Reshaping a nanobody against RHINO

A phenylalanine on a strand of RHINO, a fruit fly protein, lay at the heart of the site studied here, flanked by other aromatic and aliphatic side chains. None of these nanobodies was made or assayed, so every structure and outcome is a prediction.

Target sequence: GSTKPFGVNRGLDLDKILHCYQMNDDLFMFVTWKGCSSIDAVHINDIKEAYPLQIIKYFESLRIIVPKGSGSGSGSGS

Starting nanobody: QVQLQESGGGLVQAGGSLRLSCAASGQIFSTYLLGWFRQAPGKEREFVALIFWADGSTYYADSVQGRFTISRDNAETTVYLQMNSLKPEDTAVYYCAAIRLRFSSYVPNEEYWGQGTQVTVSS

Backbone model:
Amino acid sequence: GSTKPFGVNRGLDLDKILHCYQMNDDLFMFVTWKGCSSIDAVHINDIKEAYPLQIIKYFESLRIIVPKGSGSGSGSGS
Amino acid sequence: QVQLQESGGGLVQAGGSLRLSCAASGQIFSTYLLGWFRQAPGKEREFVALIFWADGSTYYADSVQGRFTISRDNAETTVYLQMNSLKPEDTAVYYCAAIRLRFSSYVPNEEYWGQGTQVTVSS
């Protein structure tokens, strides 16, 4: 039988990461692809080896508090 | 199964506003994305605005950010697209879509589409 490819099996380059959604112990990225309009929820493990920099940039864009020399070391040790 | 019915399209002058509605019948689960795509003549269909049903998060294409607002009515299972500051390049057939995310590398999403409603923006 034939099934339409989806997710990473589309063979397309990642375009954008729109959202990260945690479902139990699994982390899914809502992504768009270059060359098609489809949106997929892909597990982070399926894209982290191919697109590590895009994943890092996505999380950095969320303004997540990061303990990296903020000047208040005693309060940020957790 | 999900059935979708769009309304609210029409002809409007540049700078004007329109509000699209999409009534969904059938079960909409928390794993759905609902919202709007559009297709202009000779172009590929593109996403416009979406809501993730579980938490109400919204996503917009760069070309409409700040001008369009997507919203929902959970009691009626209806999604709205308020389109302000319309430009001729917004002219397209607008499709309501419901995408059941499967969160799986092995099972494709289920996608449901409306028939489309024409939006024409004249200069």

Residues are numbered sequentially along each chain, without an antibody numbering scheme. Each mutant was built from the best binder so far, called the parent, and compared with it.

Phe52Trp in CDR2 came with Leu101Met in CDR3. Phe52 had rested against the target's Tyr21 and Phe30, and Leu101 against its Phe30 and Ala41. The mutant was predicted to bind better and became the parent. Both positions kept their partners, while Trp52 added target His19 and Met101 added target Ile39 and Asp40. Framework Arg45 also gained a hydrogen bond to target Ser37. The longer side chains probably covered more surface, though neither can be credited alone.

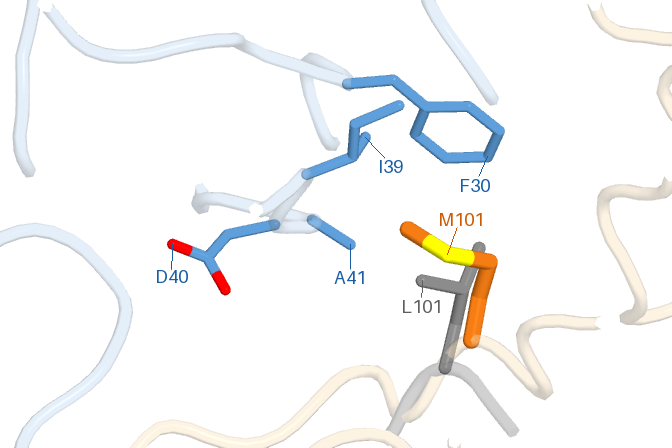
Leu101Met, with the old side chain gray, the new one orange, and target Phe30, Ile39, Asp40 and Ala41 blue. In every panel, a dashed line is a polar contact in that particular model; the text follows the consensus of the predictions, so the two can differ.

Phe103Trp enlarged a CDR3 ring nestled among the target's Tyr21, Met23, Phe28, Phe30 and Ala41. The prediction flagged a possible large affinity loss. Tryptophan touched the same residues, but the binder's Arg45 lost its hydrogen bond. The bulkier ring may have fitted this hydrophobic pocket poorly.

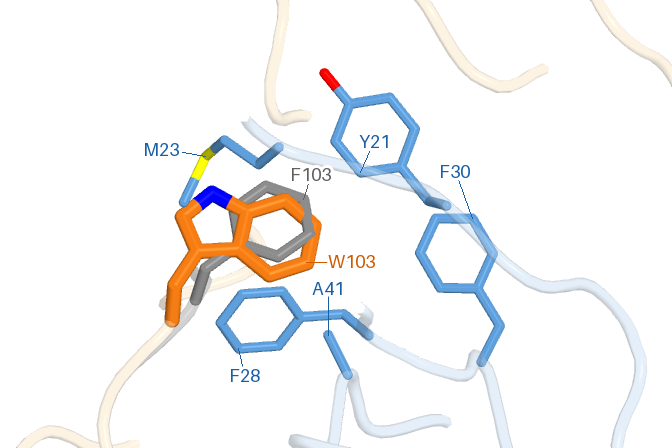
Phe103Trp with target Tyr21, Met23, Phe28, Phe30 and Ala41.

Leu50Asn and Pro108Ile altered a CDR2 contact with target Ile39 and a CDR3 contact with target Phe6. For this binder, the pair was predicted to hinder binding. Ile108 still met Phe6, but the pose shifted. Asn50 and Ser57 hydrogen-bonded to target His19, while the binder's Tyr59 let go of it. The new polar contacts apparently did not repay those displaced.

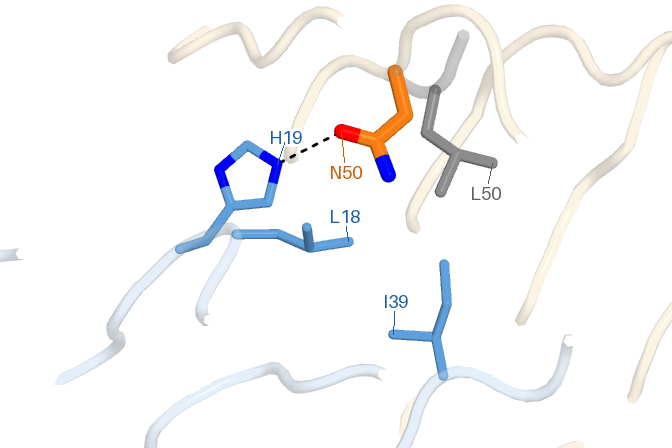
Leu50Asn with target Leu18, His19 and Ile39.

Leu33Val shortened a CDR1 side chain touching target Phe30, and Phe103Ile replaced the ring in the pocket. Carrying both, the modelled complex appeared far less stable than the parent's. No reliable binding arrangement emerged. Smaller, branched side chains may have left gaps around Phe30.

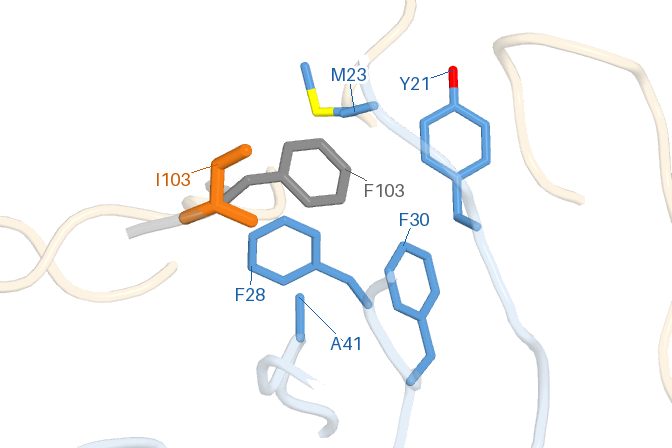
Phe103Ile with target Tyr21, Met23, Phe28, Phe30 and Ala41.

Leu33Tyr changed that same neighbor of target Phe30, together with Tyr106Glu at a CDR3 residue that grazed target Phe6. This mutant was predicted to bind far worse. It could not be placed on the target with confidence, so crowding at position 33 and added charge at 106 remain only guesses.

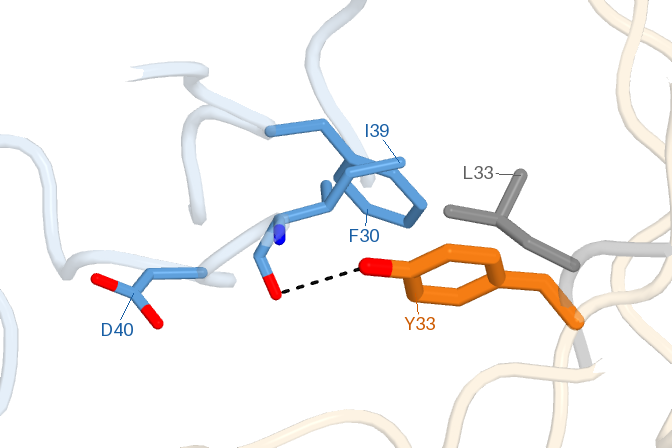
Leu33Tyr with target Phe30, Ile39 and Asp40.

Phe103Gly removed the pocket side chain, while Val107Ile lengthened a residue that brushed target Phe6. The calculation pointed to a possible large drop in affinity. The binder's placement was again uncertain. An emptied pocket is the likelier cause, though the mutations were not separated.

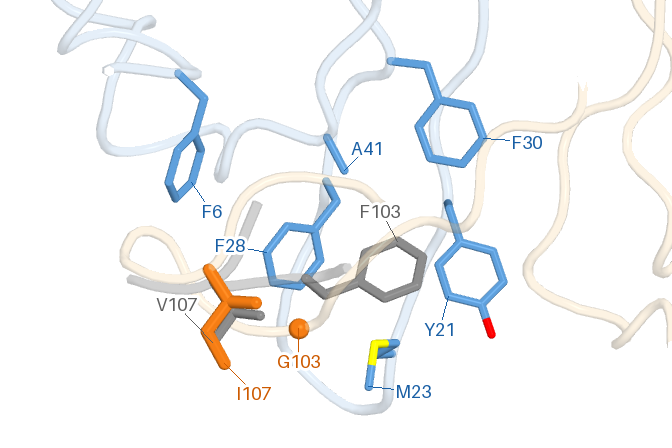
Phe103Gly and Val107Ile laid onto the parent's pose, with target Phe6, Tyr21, Met23, Phe28, Phe30 and Ala41.

Val107Pro and Pro108Glu changed adjacent CDR3 residues, the valine just skimming target Phe6 and the proline lying against it. The pair was predicted to help binding and was carried forward. Neither new residue held a steady target contact, but the binder's Ser105 now met Phe6 and its Leu33 met target Ile39. Moving the proline may have reshaped the loop favorably.

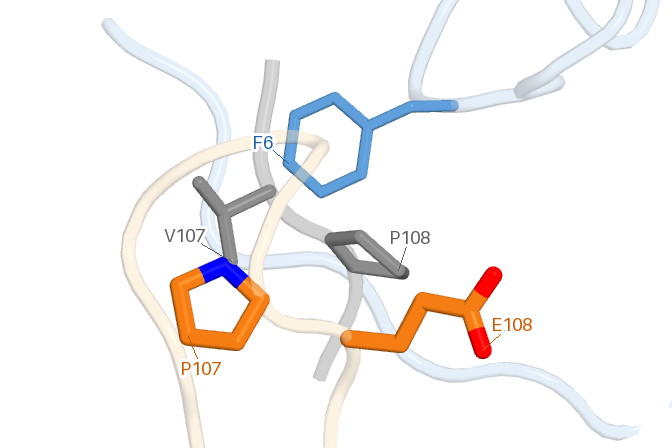
Val107Pro and Pro108Glu with target Phe6.

Ser104Gly trimmed a CDR3 residue in faint contact with the target's Phe6 and Ala41. With this mutation, the computed complex looked more stable, and the mutant became the parent. Gly104 formed a backbone-to-backbone hydrogen bond with Ala41, although Met101 left target Asp40. Lacking a side chain, glycine probably let the main chains approach.

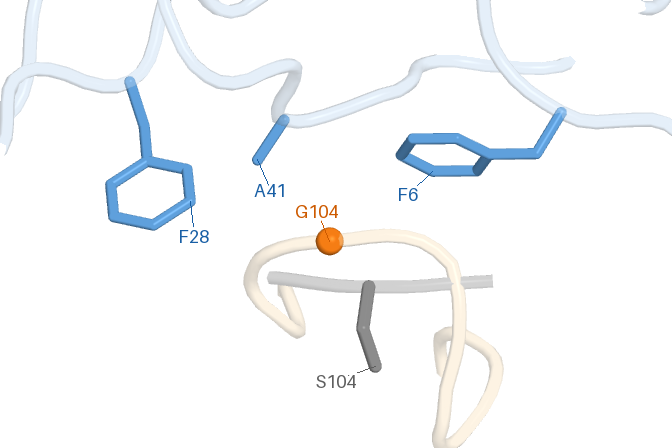
Ser104Gly with target Phe6, Phe28 and Ala41.

Leu33Phe and Met101Pro changed two neighbors of target Ile39, the methionine also touching its Phe30 and Ala41. The mutant was expected to bind much more weakly. Phe33 reached further, to target Leu18 and Phe30, but Pro101 lost Ala41 and the Gly104 backbone bond disappeared. The binder's Arg102 also came near the like-charged target Arg10. Proline may have distorted the loop, or the new ring may have displaced it.

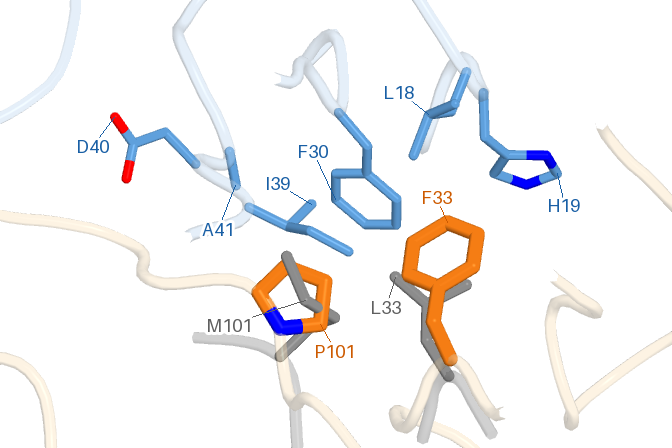
Leu33Phe and Met101Pro with target Leu18, His19, Phe30, Ile39, Asp40 and Ala41.

Ser105Ile replaced the small CDR3 residue lying against target Phe6. The prediction signalled a possible steep affinity loss. Ile105 kept no steady target contact, and a hydrogen bond that the parent's Trp52 made to target His19 vanished. Although more hydrophobic, the branched side chain perhaps did not suit the loop's shape.

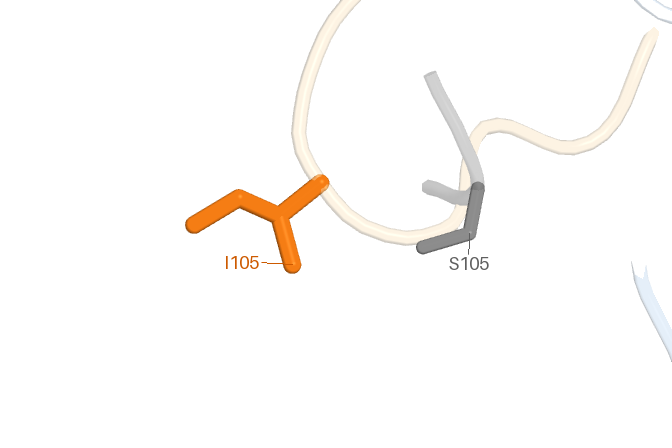
Ser105Ile, with the old binder laid onto the new pose and no target residue near enough to draw.

Tyr59Ile changed a CDR2 residue that covered the target's Leu18 and His19 and hydrogen-bonded to the histidine. For this binder, it was predicted to hinder binding severely. Isoleucine touched both residues but could not make the bond, and the Trp52 and Arg45 hydrogen bonds went too. Hydrophobic contact alone seemed insufficient here.

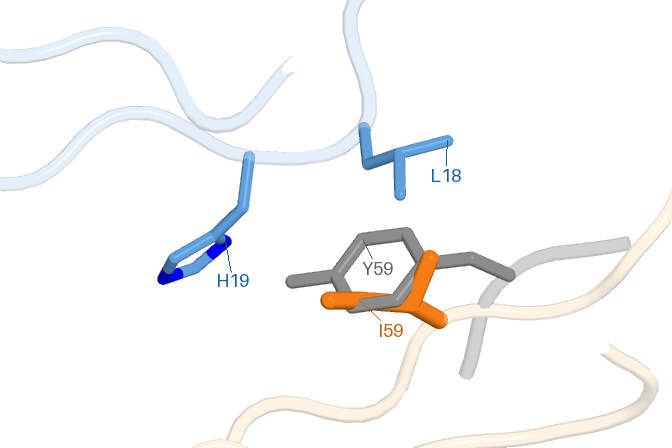
Tyr59Ile with target Leu18 and His19.

Arg102Met removed a CDR3 charge that only brushed target Ala41. Carrying it, the modelled complex appeared about as stable as the parent's, and the parent was retained. Methionine's contact was equally faint, suggesting that the charge contributed little.

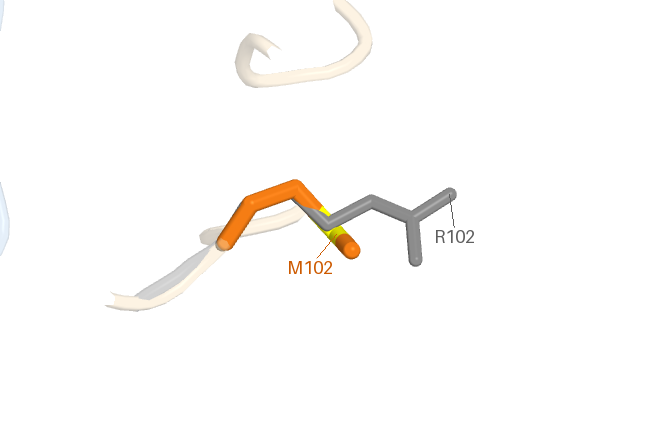
Arg102Met, with no target residue near enough to draw.

Met101Leu restored the original residue beside the target's Phe30, Ile39 and Ala41, while Glu111Tyr changed a CDR3 residue without a steady partner. The mutant was predicted to bind far worse. Tyr111 hydrogen-bonded to the backbone of Ile39, but Leu101 no longer reached that residue, and the Arg45 and Trp52 bonds were lost. Methionine's reach may matter, though the tyrosine could also be responsible.

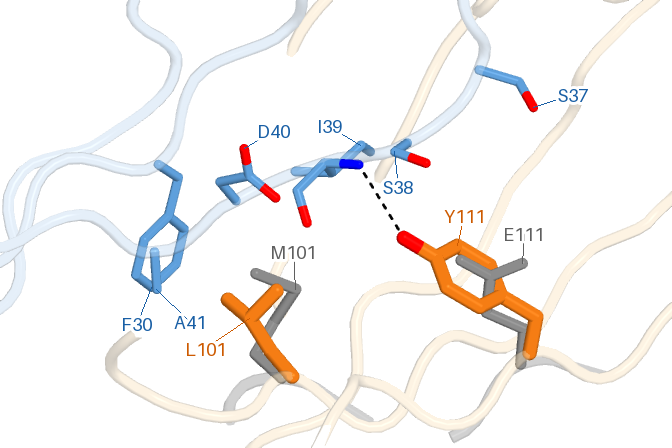
Met101Leu and Glu111Tyr with target Phe30, Ser37, Ser38, Ile39, Asp40 and Ala41.

Asp55His in CDR2 and Arg102Val in CDR3 changed residues that grazed target His19 and Ala41, respectively. The calculation flagged a possible large affinity loss. His55 had no steady partner, Val102 remained marginal, and Trp52 lost its bond to His19. These small contact changes do not explain so large an effect.

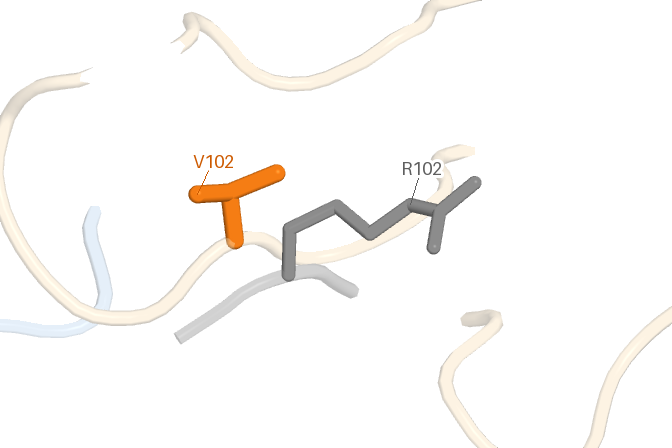
Arg102Val, with no target residue near enough to draw.

Gly104Met added a side chain where the binder's backbone bonded to target Ala41. It was predicted to hinder binding greatly. That bond disappeared, and methionine merely skimmed target Phe6. As with serine, a side chain here probably held the backbones apart.

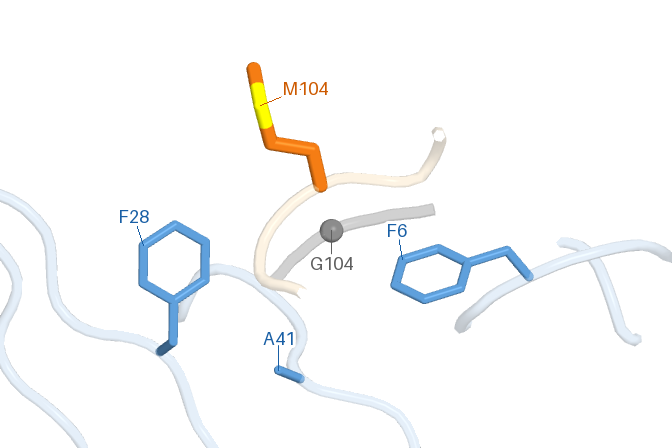
Gly104Met with target Phe6, Phe28 and Ala41.

Tyr59Met changed the partner of target Leu18 and His19, and Glu108Ala removed a glutamate that in this parent formed a salt bridge with target Lys4. With both, the computed complex appeared far less stable. Met59 kept its neighbors but not the hydrogen bond, and Ala108 had no steady contact. Arg45, Trp52 and Gly104 lost their bonds as well. The lost polar anchors probably loosened the interface, in unknown shares.

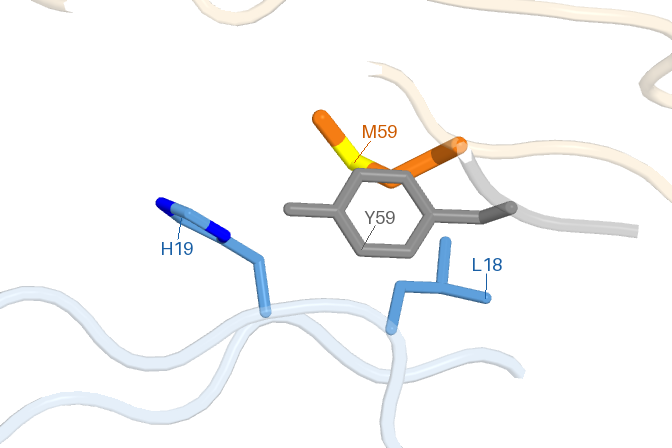
Tyr59Met with target Leu18 and His19.

The best design combined Phe52Trp, Leu101Met, Ser104Gly, Val107Pro and Pro108Glu. It had a confidently modelled interface and was predicted to bind far better than the starting nanobody.

Final nanobody: QVQLQESGGGLVQAGGSLRLSCAASGQIFSTYLLGWFRQAPGKEREFVALIWWADGSTYYADSVQGRFTISRDNAETTVYLQMNSLKPEDTAVYYCAAIRMRFGSYPENEEYWGQGTQVTVSS

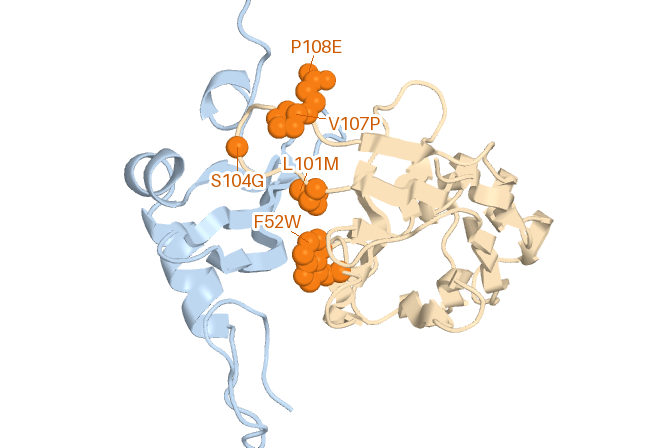
The final complex, with the target pale blue, the binder pale orange, and side chains that differ from the start as orange spheres.

For this target, the predictions favored phenylalanine at binder position 103, in the pocket formed by RHINO's Tyr21, Met23, Phe28, Phe30 and Ala41. Around it they favored designs with Trp52, Met101 and Leu33, which covered the target's Tyr21, Phe30 and Ile39. Position 59 appeared to need a side chain that both covered and hydrogen-bonded to target His19, as tyrosine did. Glycine suited position 104, pairing with the backbone of target Ala41, and a small serine suited 105, beside target Phe6. At the rim, the binder's Asp62 and Glu108 met the target's Lys16 and Lys4, while its Arg45 and Asn109 bonded to target Ser37 and the Ile39 backbone. The predictions disfavored resizing the ring at 103, adding bulk at 104 or 105, and giving up the hydrogen bond at 59, even when a replacement touched the same target residues.